Substitutions in a nanobody against a YbaB/EbfC family protein

The target is a YbaB/EbfC DNA-binding family protein from Propionibacteriaceae: MRSGSDRQSEAEFDELAEILSRCYEATSRDGTVTVRVDAEGRLLNAEVCNPEDAYDLSSSATESVQRSLDVARDETARAMADLPGLNPQLRALLMGGL

The starting nanobody, numbered sequentially along its chain, is: QVKLEESGGGLVQAGRSLRLSCAASEHLSNIRLMGWFRQAPGKERESVAVILISSGNTSYADSVKGRFTISRDNAKKTLYLQMNSLKPEDTAVYYCAADSYTSPRRFSWGQGTQVTVSS

Computed backbone of the complex, before any changes:
Amino acid sequence: MRSGSDRQSEAEFDELAEILSRCYEATSRDGTVTVRVDAEGRLLNAEVCNPEDAYDLSSSATESVQRSLDVARDETARAMADLPGLNPQLRALLMGGL
Amino acid sequence: QVKLEESGGGLVQAGRSLRLSCAASEHLSNIRLMGWFRQAPGKERESVAVILISSGNTSYADSVKGRFTISRDNAKKTLYLQMNSLKPEDTAVYYCAADSYTSPRRFSWGQGTQVTVSS
């Protein structure tokens, strides 16, 4: 049965755009670097606060990037799992782009 | 807001091909999603093909899989829809749509181009 897979409507396009526009952030454990990304992993913002508190600021930046991308991937997968009616290729569009 | 202009529509016999173009006013890297939609008389507008610009991943409606191909030319800021093996049920106004990174979910729509497939 293909009724669910045939629902490539404007509403589904808007729902995809909403998921892709979501933002995620992570802060390094030492609190010195916060990175924000979107669902695709595009860098939106990076902030450095109290850089003197970092043992190794470069490692803190790397940690924040890795964690923000992990959050984005996991939350996008959850959002995809909750969407009714998306055809498999539309889901592959999002999953393959992460 | 990105502006979109479709072209390439017309009257064509069933079984033949047509290529639609959608010219964007901005570089495609500013766009997250682009797609082709169509609206037949008396029906709701439906998605035909969608492309995620960053990855090039595509998705198609079941009714057009294997017959239609979405593609883009970044240098020309243009999205294409190659429509092969056209059928009378493909008759519709075809619209290009885009969702940009700078104005998310405020989709830009073209004015549409008519495609008519005669049997």
């Amino acid at each position: 049965m293909r009724s669910g897979s045939d629902r490539q409507s404007e509403a589904e396009f808007d729902e995809l755009a909403e998921i892709l526009s979501r933002c995620y952030e992570a802060t390094s454990r030492d609190g010195t670097v916060t990175v924000r990304v979107d669902a695709e992993g595009r860098l939106l913002n990076a902030e450095v606060c109290n850089p003197e508190d970092a043992y190794d600021l470069s490692s803190s930046a790397t940690e924040s990037v890795q964690r923000s991308l992990d959050v984005a991937r996991d939350e996008t997968a959850r959002a995809m799992a909750d969407l009714p009616g998306l055809n498999p290729q539309l889901r592959a569009l999002l999953m393959g782009g992460l | 807001q990105v502006k979109l202009e479709e072209s390439g529509g017309g009257l064509v016999q069933a079984g033949r091909s047509l290529r639609l173009s959608c010219a964007a006013s901005e570089h495609l890297s500013n766009i997250r999603l682009m797609g082709w939609f169509r609206q037949a008389p008396g029906k709701e507008r439906e998605s035909v093909a969608v492309i995620l610009i960053s990855s090039g991943n595509t998705s198609y409606a079941d009714s057009v899989k294997g017959r239609f191909t979405i593609s883009r030319d970044n240098a020309k800021k243009t999205l294409y829809l190659q429509m092969n093996s056209l059928k009378p049920e493909d008759t519709a106004v075809y619209y290009c749509a885009a969702d940009s990174y700078t104005s998310p979910r405020r989709f830009s729509w073209g004015q549409g181009t008519q495609v008519t497939v005669s049997s």

All structures and outcomes here are computed predictions, not measurements.

1. Problem: How does R32→S/S54→D/F107→Y compare with the starting nanobody, the first parent? Solution: The mutant is predicted to be severely damaging, and the parent stays. In the parent, CDR1 residue R32 lies against target L20 and S21 and forms a salt bridge with target E40. S54 in CDR2 hydrogen-bonds to the same glutamate, while F107 in CDR3 rests on target F13, D14 and A17. The mutant has no reliable pose. Removing a positive charge and adding a negative one near target E40 may be costly, but no single substitution can be blamed.

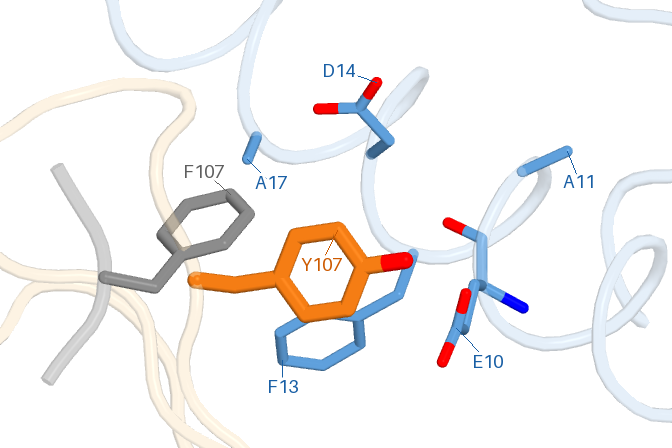
F107→Y near target F13, D14 and A17, with the old side chain gray, the new one orange and target residues blue, as in all close-ups. Each close-up shows one of several predicted models, with close polar atoms joined by dashes; the text goes by what most predictions agree on, which may be fewer bonds.

2. Problem: What follows from L33→F/T58→E/F107→L? Solution: The combination is predicted to be tolerated, with no clear gain, so the parent is kept. In CDR1, F33 covers target F13, L16, A17 and L20 just as leucine did. CDR2 position 58 only grazes the target in either form. L107 keeps target F13 and makes a backbone hydrogen bond to target D14, but gives up packing on D14 and A17. Binder R32 also loses its salt bridge. Individual gains and losses may be cancelling.

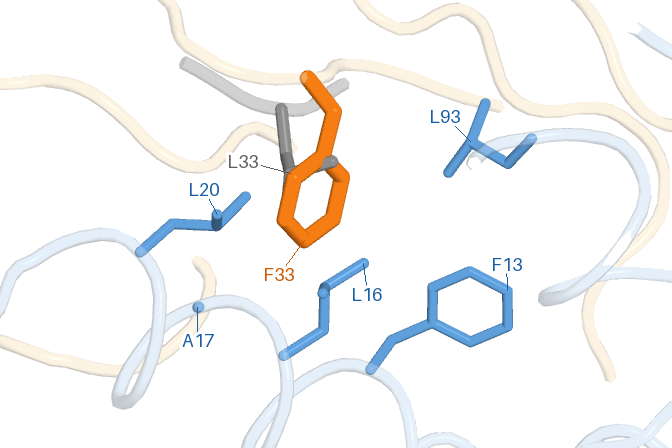
L33→F beside target F13, L16, A17 and L20.

3. Problem: What is the effect of R32→M alone? Solution: The calculation strongly disfavors it, and the parent remains. No dependable pose emerges. Methionine is long enough that it might pack on target L20, but it cannot reproduce arginine's salt bridge with target E40, suggesting that the charged, hydrogen-bonding tip matters.

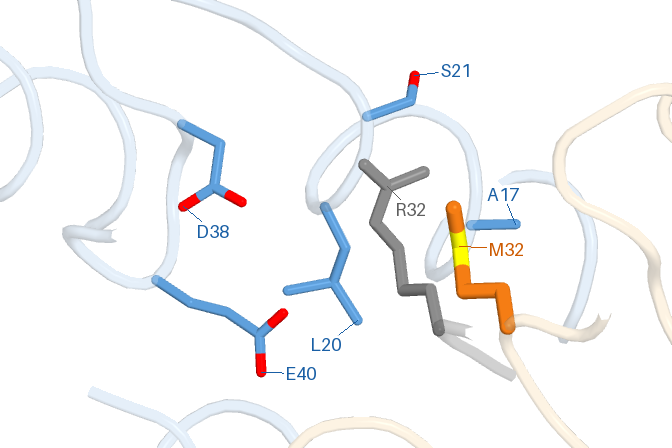
R32→M near target L20, S21 and E40.

4. Problem: How does G35→A, at the end of CDR1, fare? Solution: It is predicted to be advantageous, and this mutant becomes the parent. Glycine makes no lasting contact, whereas alanine's methyl group meets target F13. It probably fills a small gap beside the aromatic ring, and may also steady the binder's backbone.

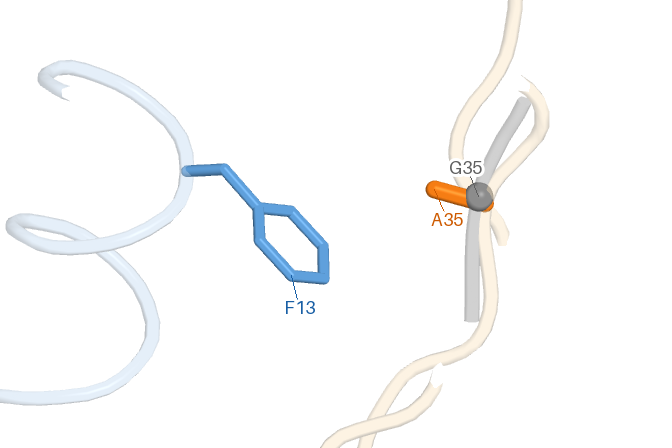
G35→A beside target F13.

5. Problem: What happens with L52→Y/S54→R/Y101→R? Solution: The calculation favors the set, and all three substitutions are carried forward. In CDR2, L52 packed only on target L93. Y52 also reaches target L94, G97 and L98 and hydrogen-bonds to target E40. R54 trades serine's bond to E40 for packing and a bond to that residue's backbone. In CDR3, R101 replaces tyrosine's hydrogen bond with salt bridges to target D38 and E40, although it sits near the positive target R42. Binder R32 exchanges its salt bridge for a hydrogen bond to the target L20 backbone. Broader packing and complementary charge are plausible benefits, but this mutant cannot separate them.

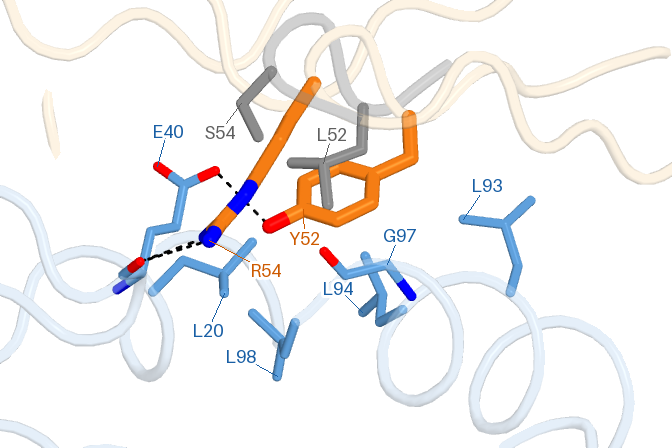
L52→Y/S54→R with target E40, L93, L94, G97 and L98.

6. Problem: How does the design respond to D99→R in CDR3? Solution: This substitution is predicted to be highly damaging and is dropped. Binder D99 sits against target A17, and the mutant cannot be placed with confidence. Although that target helix carries several acidic residues, arginine may be too long for this spot, or the charge reversal may disturb the binder's loop.

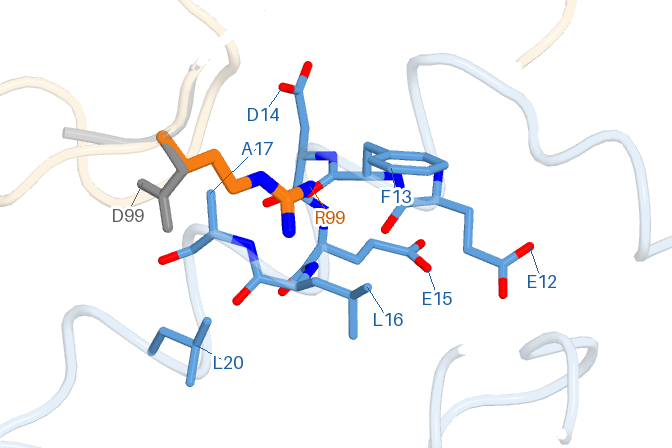
D99→R near target F13, D14 and A17, with the mutant laid onto the parent's pose.

7. Problem: What does R32→T do to the current parent? Solution: It is disfavored by the calculation, so arginine stays. R32 packs on target L20 and E40 and hydrogen-bonds to the L20 backbone, while threonine scarcely reaches either. Binder Y52 and N57 also lose contacts. Taken with the methionine result, this suggests that the position needs both length and a polar tip.

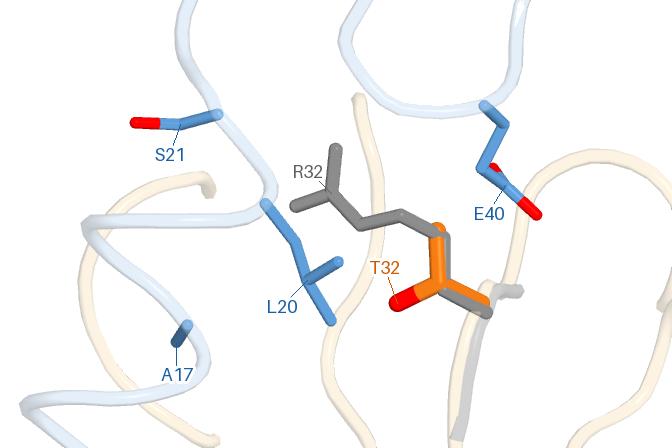
R32→T near target L20 and E40.

8. Problem: What comes of the reversion R101→Y? Solution: It is predicted to be tolerated, leaving the design about level, and the parent keeps R101. Tyrosine gives up the salt bridges to target D38 and E40, but hydrogen-bonds to E40 and avoids the like charge of target R42. Binder R54 gains a salt bridge to E40, perhaps compensating. Arginine at 101 therefore seems unnecessary for the gain in mutant 5.

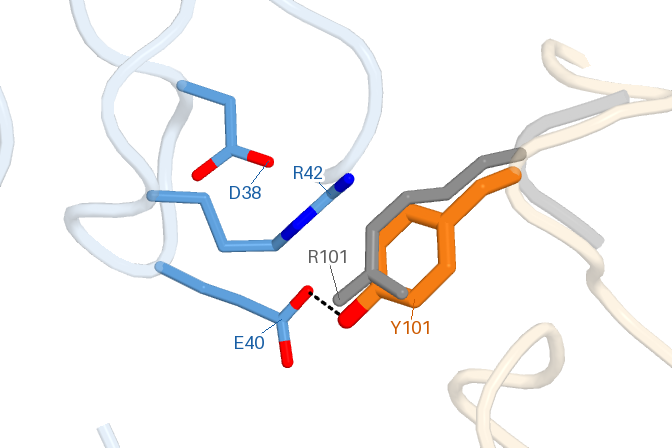
R101→Y beside target D38, E40 and R42.

9. Problem: How does R106→G in CDR3 compare? Solution: The mutant is predicted to be damaging and is set aside. Binder R106 packs on target D14, which glycine only brushes. Binder F107 loses its backbone hydrogen bond to that aspartate, and R32 and L33 lose contacts too. Glycine may loosen the loop as well as removing a positive charge from beside an acidic helix.

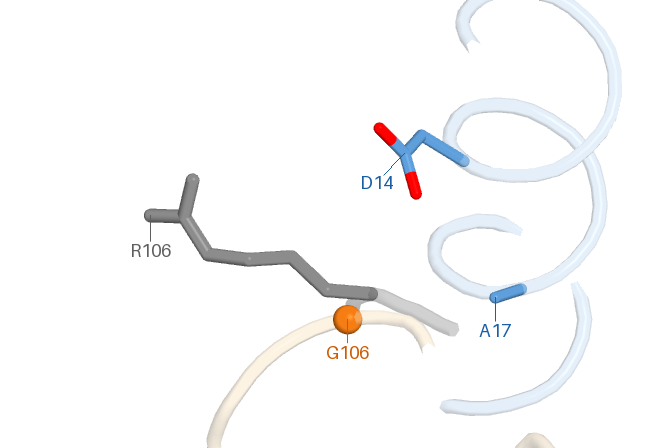
R106→G near target D14 and A17.

10. Problem: What is the outcome of R105→P, one position earlier? Solution: Proline is favored by the calculation and enters the parent. By now binder R105 only skims the target, whereas P105 packs on target A17, E18 and S21. The pose moves: binder F37 gains target L90, Y52 hydrogen-bonds to the target L94 backbone, and R54 forms a salt bridge with target D38. Binder L33 loses packing and R45 loses its salt bridge to target E10. A compact, rigid ring probably seats CDR3 better against the helix.

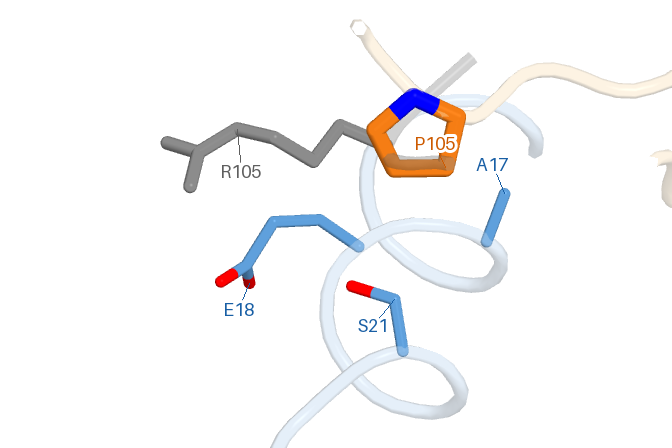
R105→P beside target A17, E18 and S21.

11. Problem: How does L33→F fare on its own in this parent? Solution: It is predicted to be damaging, and leucine is retained. Binder L33 has only glancing contact with target L20 and L94. Phenylalanine packs on both, but binder F107 loses target A17 while gaining a backbone hydrogen bond to target D14. The ring may disturb the neighboring fit. Its tolerance in mutant 2 came with another parent and accompanying substitutions, including a smaller residue at 107.

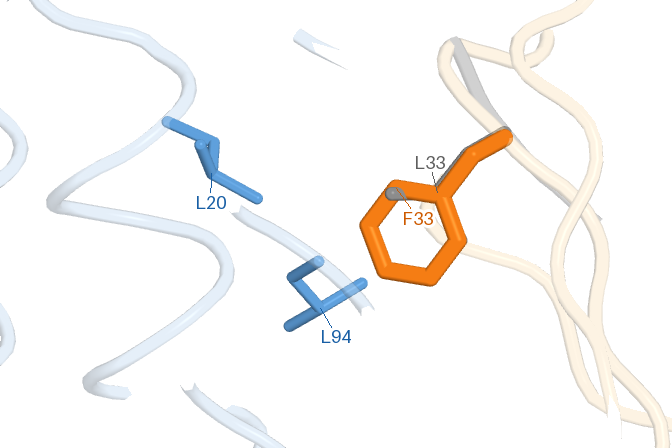
L33→F near target L20 and L94.

12. Problem: What results from Y52→M? Solution: The calculation disfavors it heavily, and the parent is unchanged. Binder Y52 packs on target E40, G97 and L98 and hydrogen-bonds to the target L94 backbone. Methionine packs only on target L93 and L94. The pose shifts, and binder R54 loses its salt bridge to target D38. Tyrosine's ring and hydroxyl appear to hold this arrangement together.

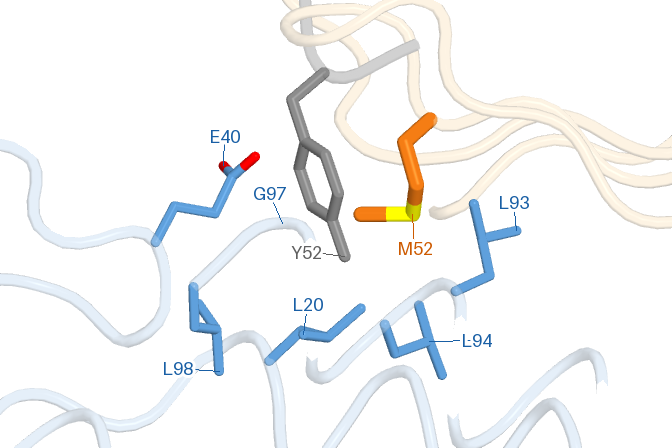
Y52→M among target E40, L93, L94, G97 and L98.

13. Problem: What does F107→M do? Solution: It is predicted to be very damaging, so F107 stays. Methionine still packs on target F13 and A17 and adds a backbone hydrogen bond to target D14, so the contacts do not explain the result. A flexible chain may fit less well than a ring, although leucine was tolerated alongside other substitutions in mutant 2.

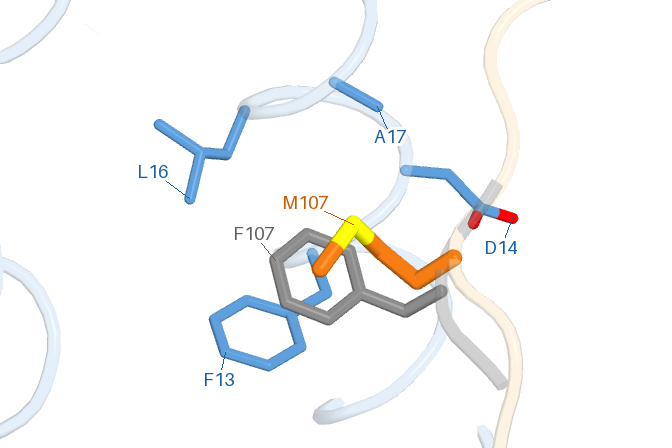
F107→M beside target F13, D14 and A17.

14. Problem: What is the effect of restoring the original residue with Y52→L? Solution: The reversion is strongly disfavored by the calculation and is not kept. Leucine reaches only target L93, abandoning tyrosine's packing and hydrogen bond. As with methionine, the pose moves, binder F37 leaves target L90, and binder R54 parts from target D38. Hydrophobicity alone seems insufficient here.

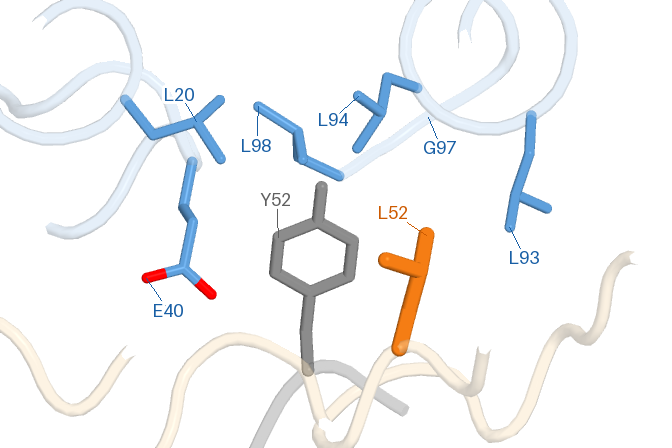
Y52→L among target E40, L93, L94, G97 and L98.

15. Problem: How does V50→F in CDR2 turn out? Solution: The prediction is that it is severely damaging, and valine remains. Binder V50 packs on target L93, while phenylalanine meets target F13 and L90 in an altered pose. Binder F37 loses L90 and Y52 loses its bond to the target L94 backbone. The larger side chain probably displaces a fit that was already snug.

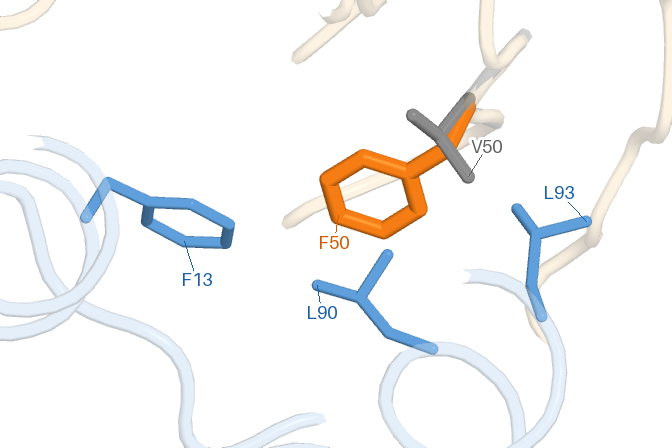
V50→F near target F13, L90 and L93, with the parent laid onto the mutant's pose.

16. Problem: What happens with L33→Y? Solution: The calculation strongly disfavors this mutant, leaving the parent in place. Tyrosine packs on target L20 and L94, which leucine hardly reaches, but binder F107 again loses target A17, and binder S59 loses target G96. In this parent, added bulk seems to cost contacts elsewhere, and a hydroxyl between leucines may add a further penalty.

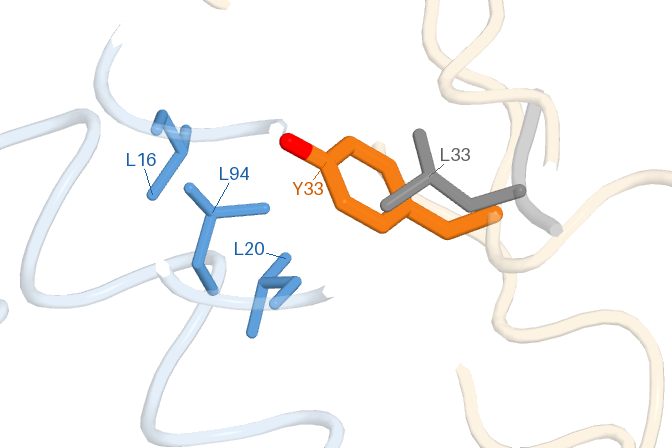
L33→Y near target L16, L20 and L94.

17. Problem: What follows from the reversion R54→S? Solution: It is predicted to be highly damaging, so R54 is retained. Arginine forms salt bridges with target D38 and E40 despite lying near target R42. Serine only grazes target E40 and G97, and the shifted pose costs binder F37, V50 and Y52 contacts. A long, positive side chain appears to anchor CDR2 to the acidic pair.

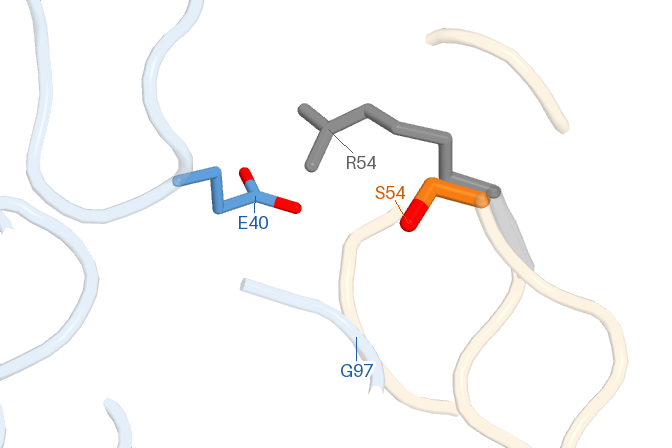
R54→S near target E40 and G97, with the parent laid onto the mutant's pose.

18. Problem: How does S55→D in CDR2 compare with the parent? Solution: It is strongly disfavored by the calculation, and serine stays. Binder S55 has no persistent contact, and aspartate merely brushes target G96. Yet the pose changes, with binder F37 losing target L90 and Y52 losing its bond to the target L94 backbone. Direct contacts offer little explanation, though a negative charge beside binder R54 could interfere with its approach to the target's acidic residues.

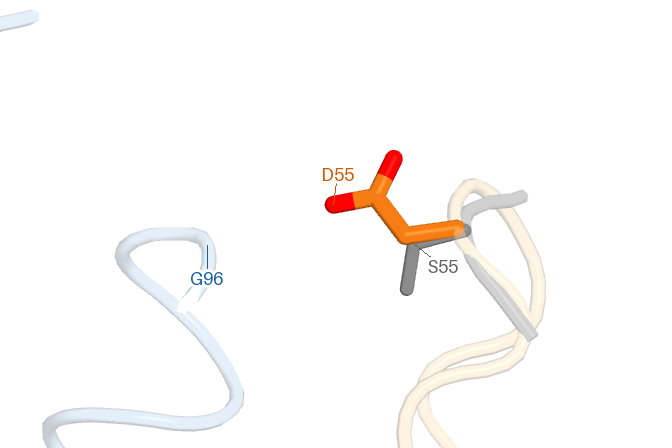
S55→D near target G96, with the parent laid onto the mutant's pose.

The best design is mutant 10, carrying G35→A/L52→Y/S54→R/Y101→R/R105→P. It has a confidently modelled interface and is predicted to be far better than the start: QVKLEESGGGLVQAGRSLRLSCAASEHLSNIRLMAWFRQAPGKERESVAVIYIRSGNTSYADSVKGRFTISRDNAKKTLYLQMNSLKPEDTAVYYCAADSRTSPPRFSWGQGTQVTVSS

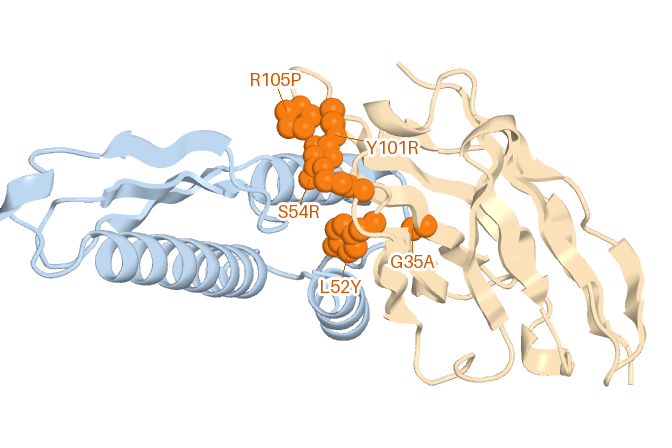
The final complex, with the target pale blue, the binder pale orange and side chains that differ from the start as orange spheres.

Against the target helix bearing F13, A17, L20 and S21, the predictions favor close-fitting binder side chains: alanine at 35, proline at 105 and phenylalanine at 107, with framework F37 and W109 also covering target F13. They favor the reach and polar tip of binder R32, which bonds to the target L20 backbone, and the retention of binder D99 and R106.

At the target's C-terminal end, they favor a small hydrophobic residue at binder position 50 and tyrosine at 52, while binder N57 and S59 hydrogen-bond to the target backbone. Target D38 and E40 are best met by arginine at binder position 54, with either arginine or tyrosine acceptable at 101.

In the final pose, the predictions argue against aromatic bulk at binder positions 33 and 50, methionine or leucine at 52, serine at 54, aspartate at 55 and methionine at 107. Added contacts do not appear to help when they displace the surrounding fit.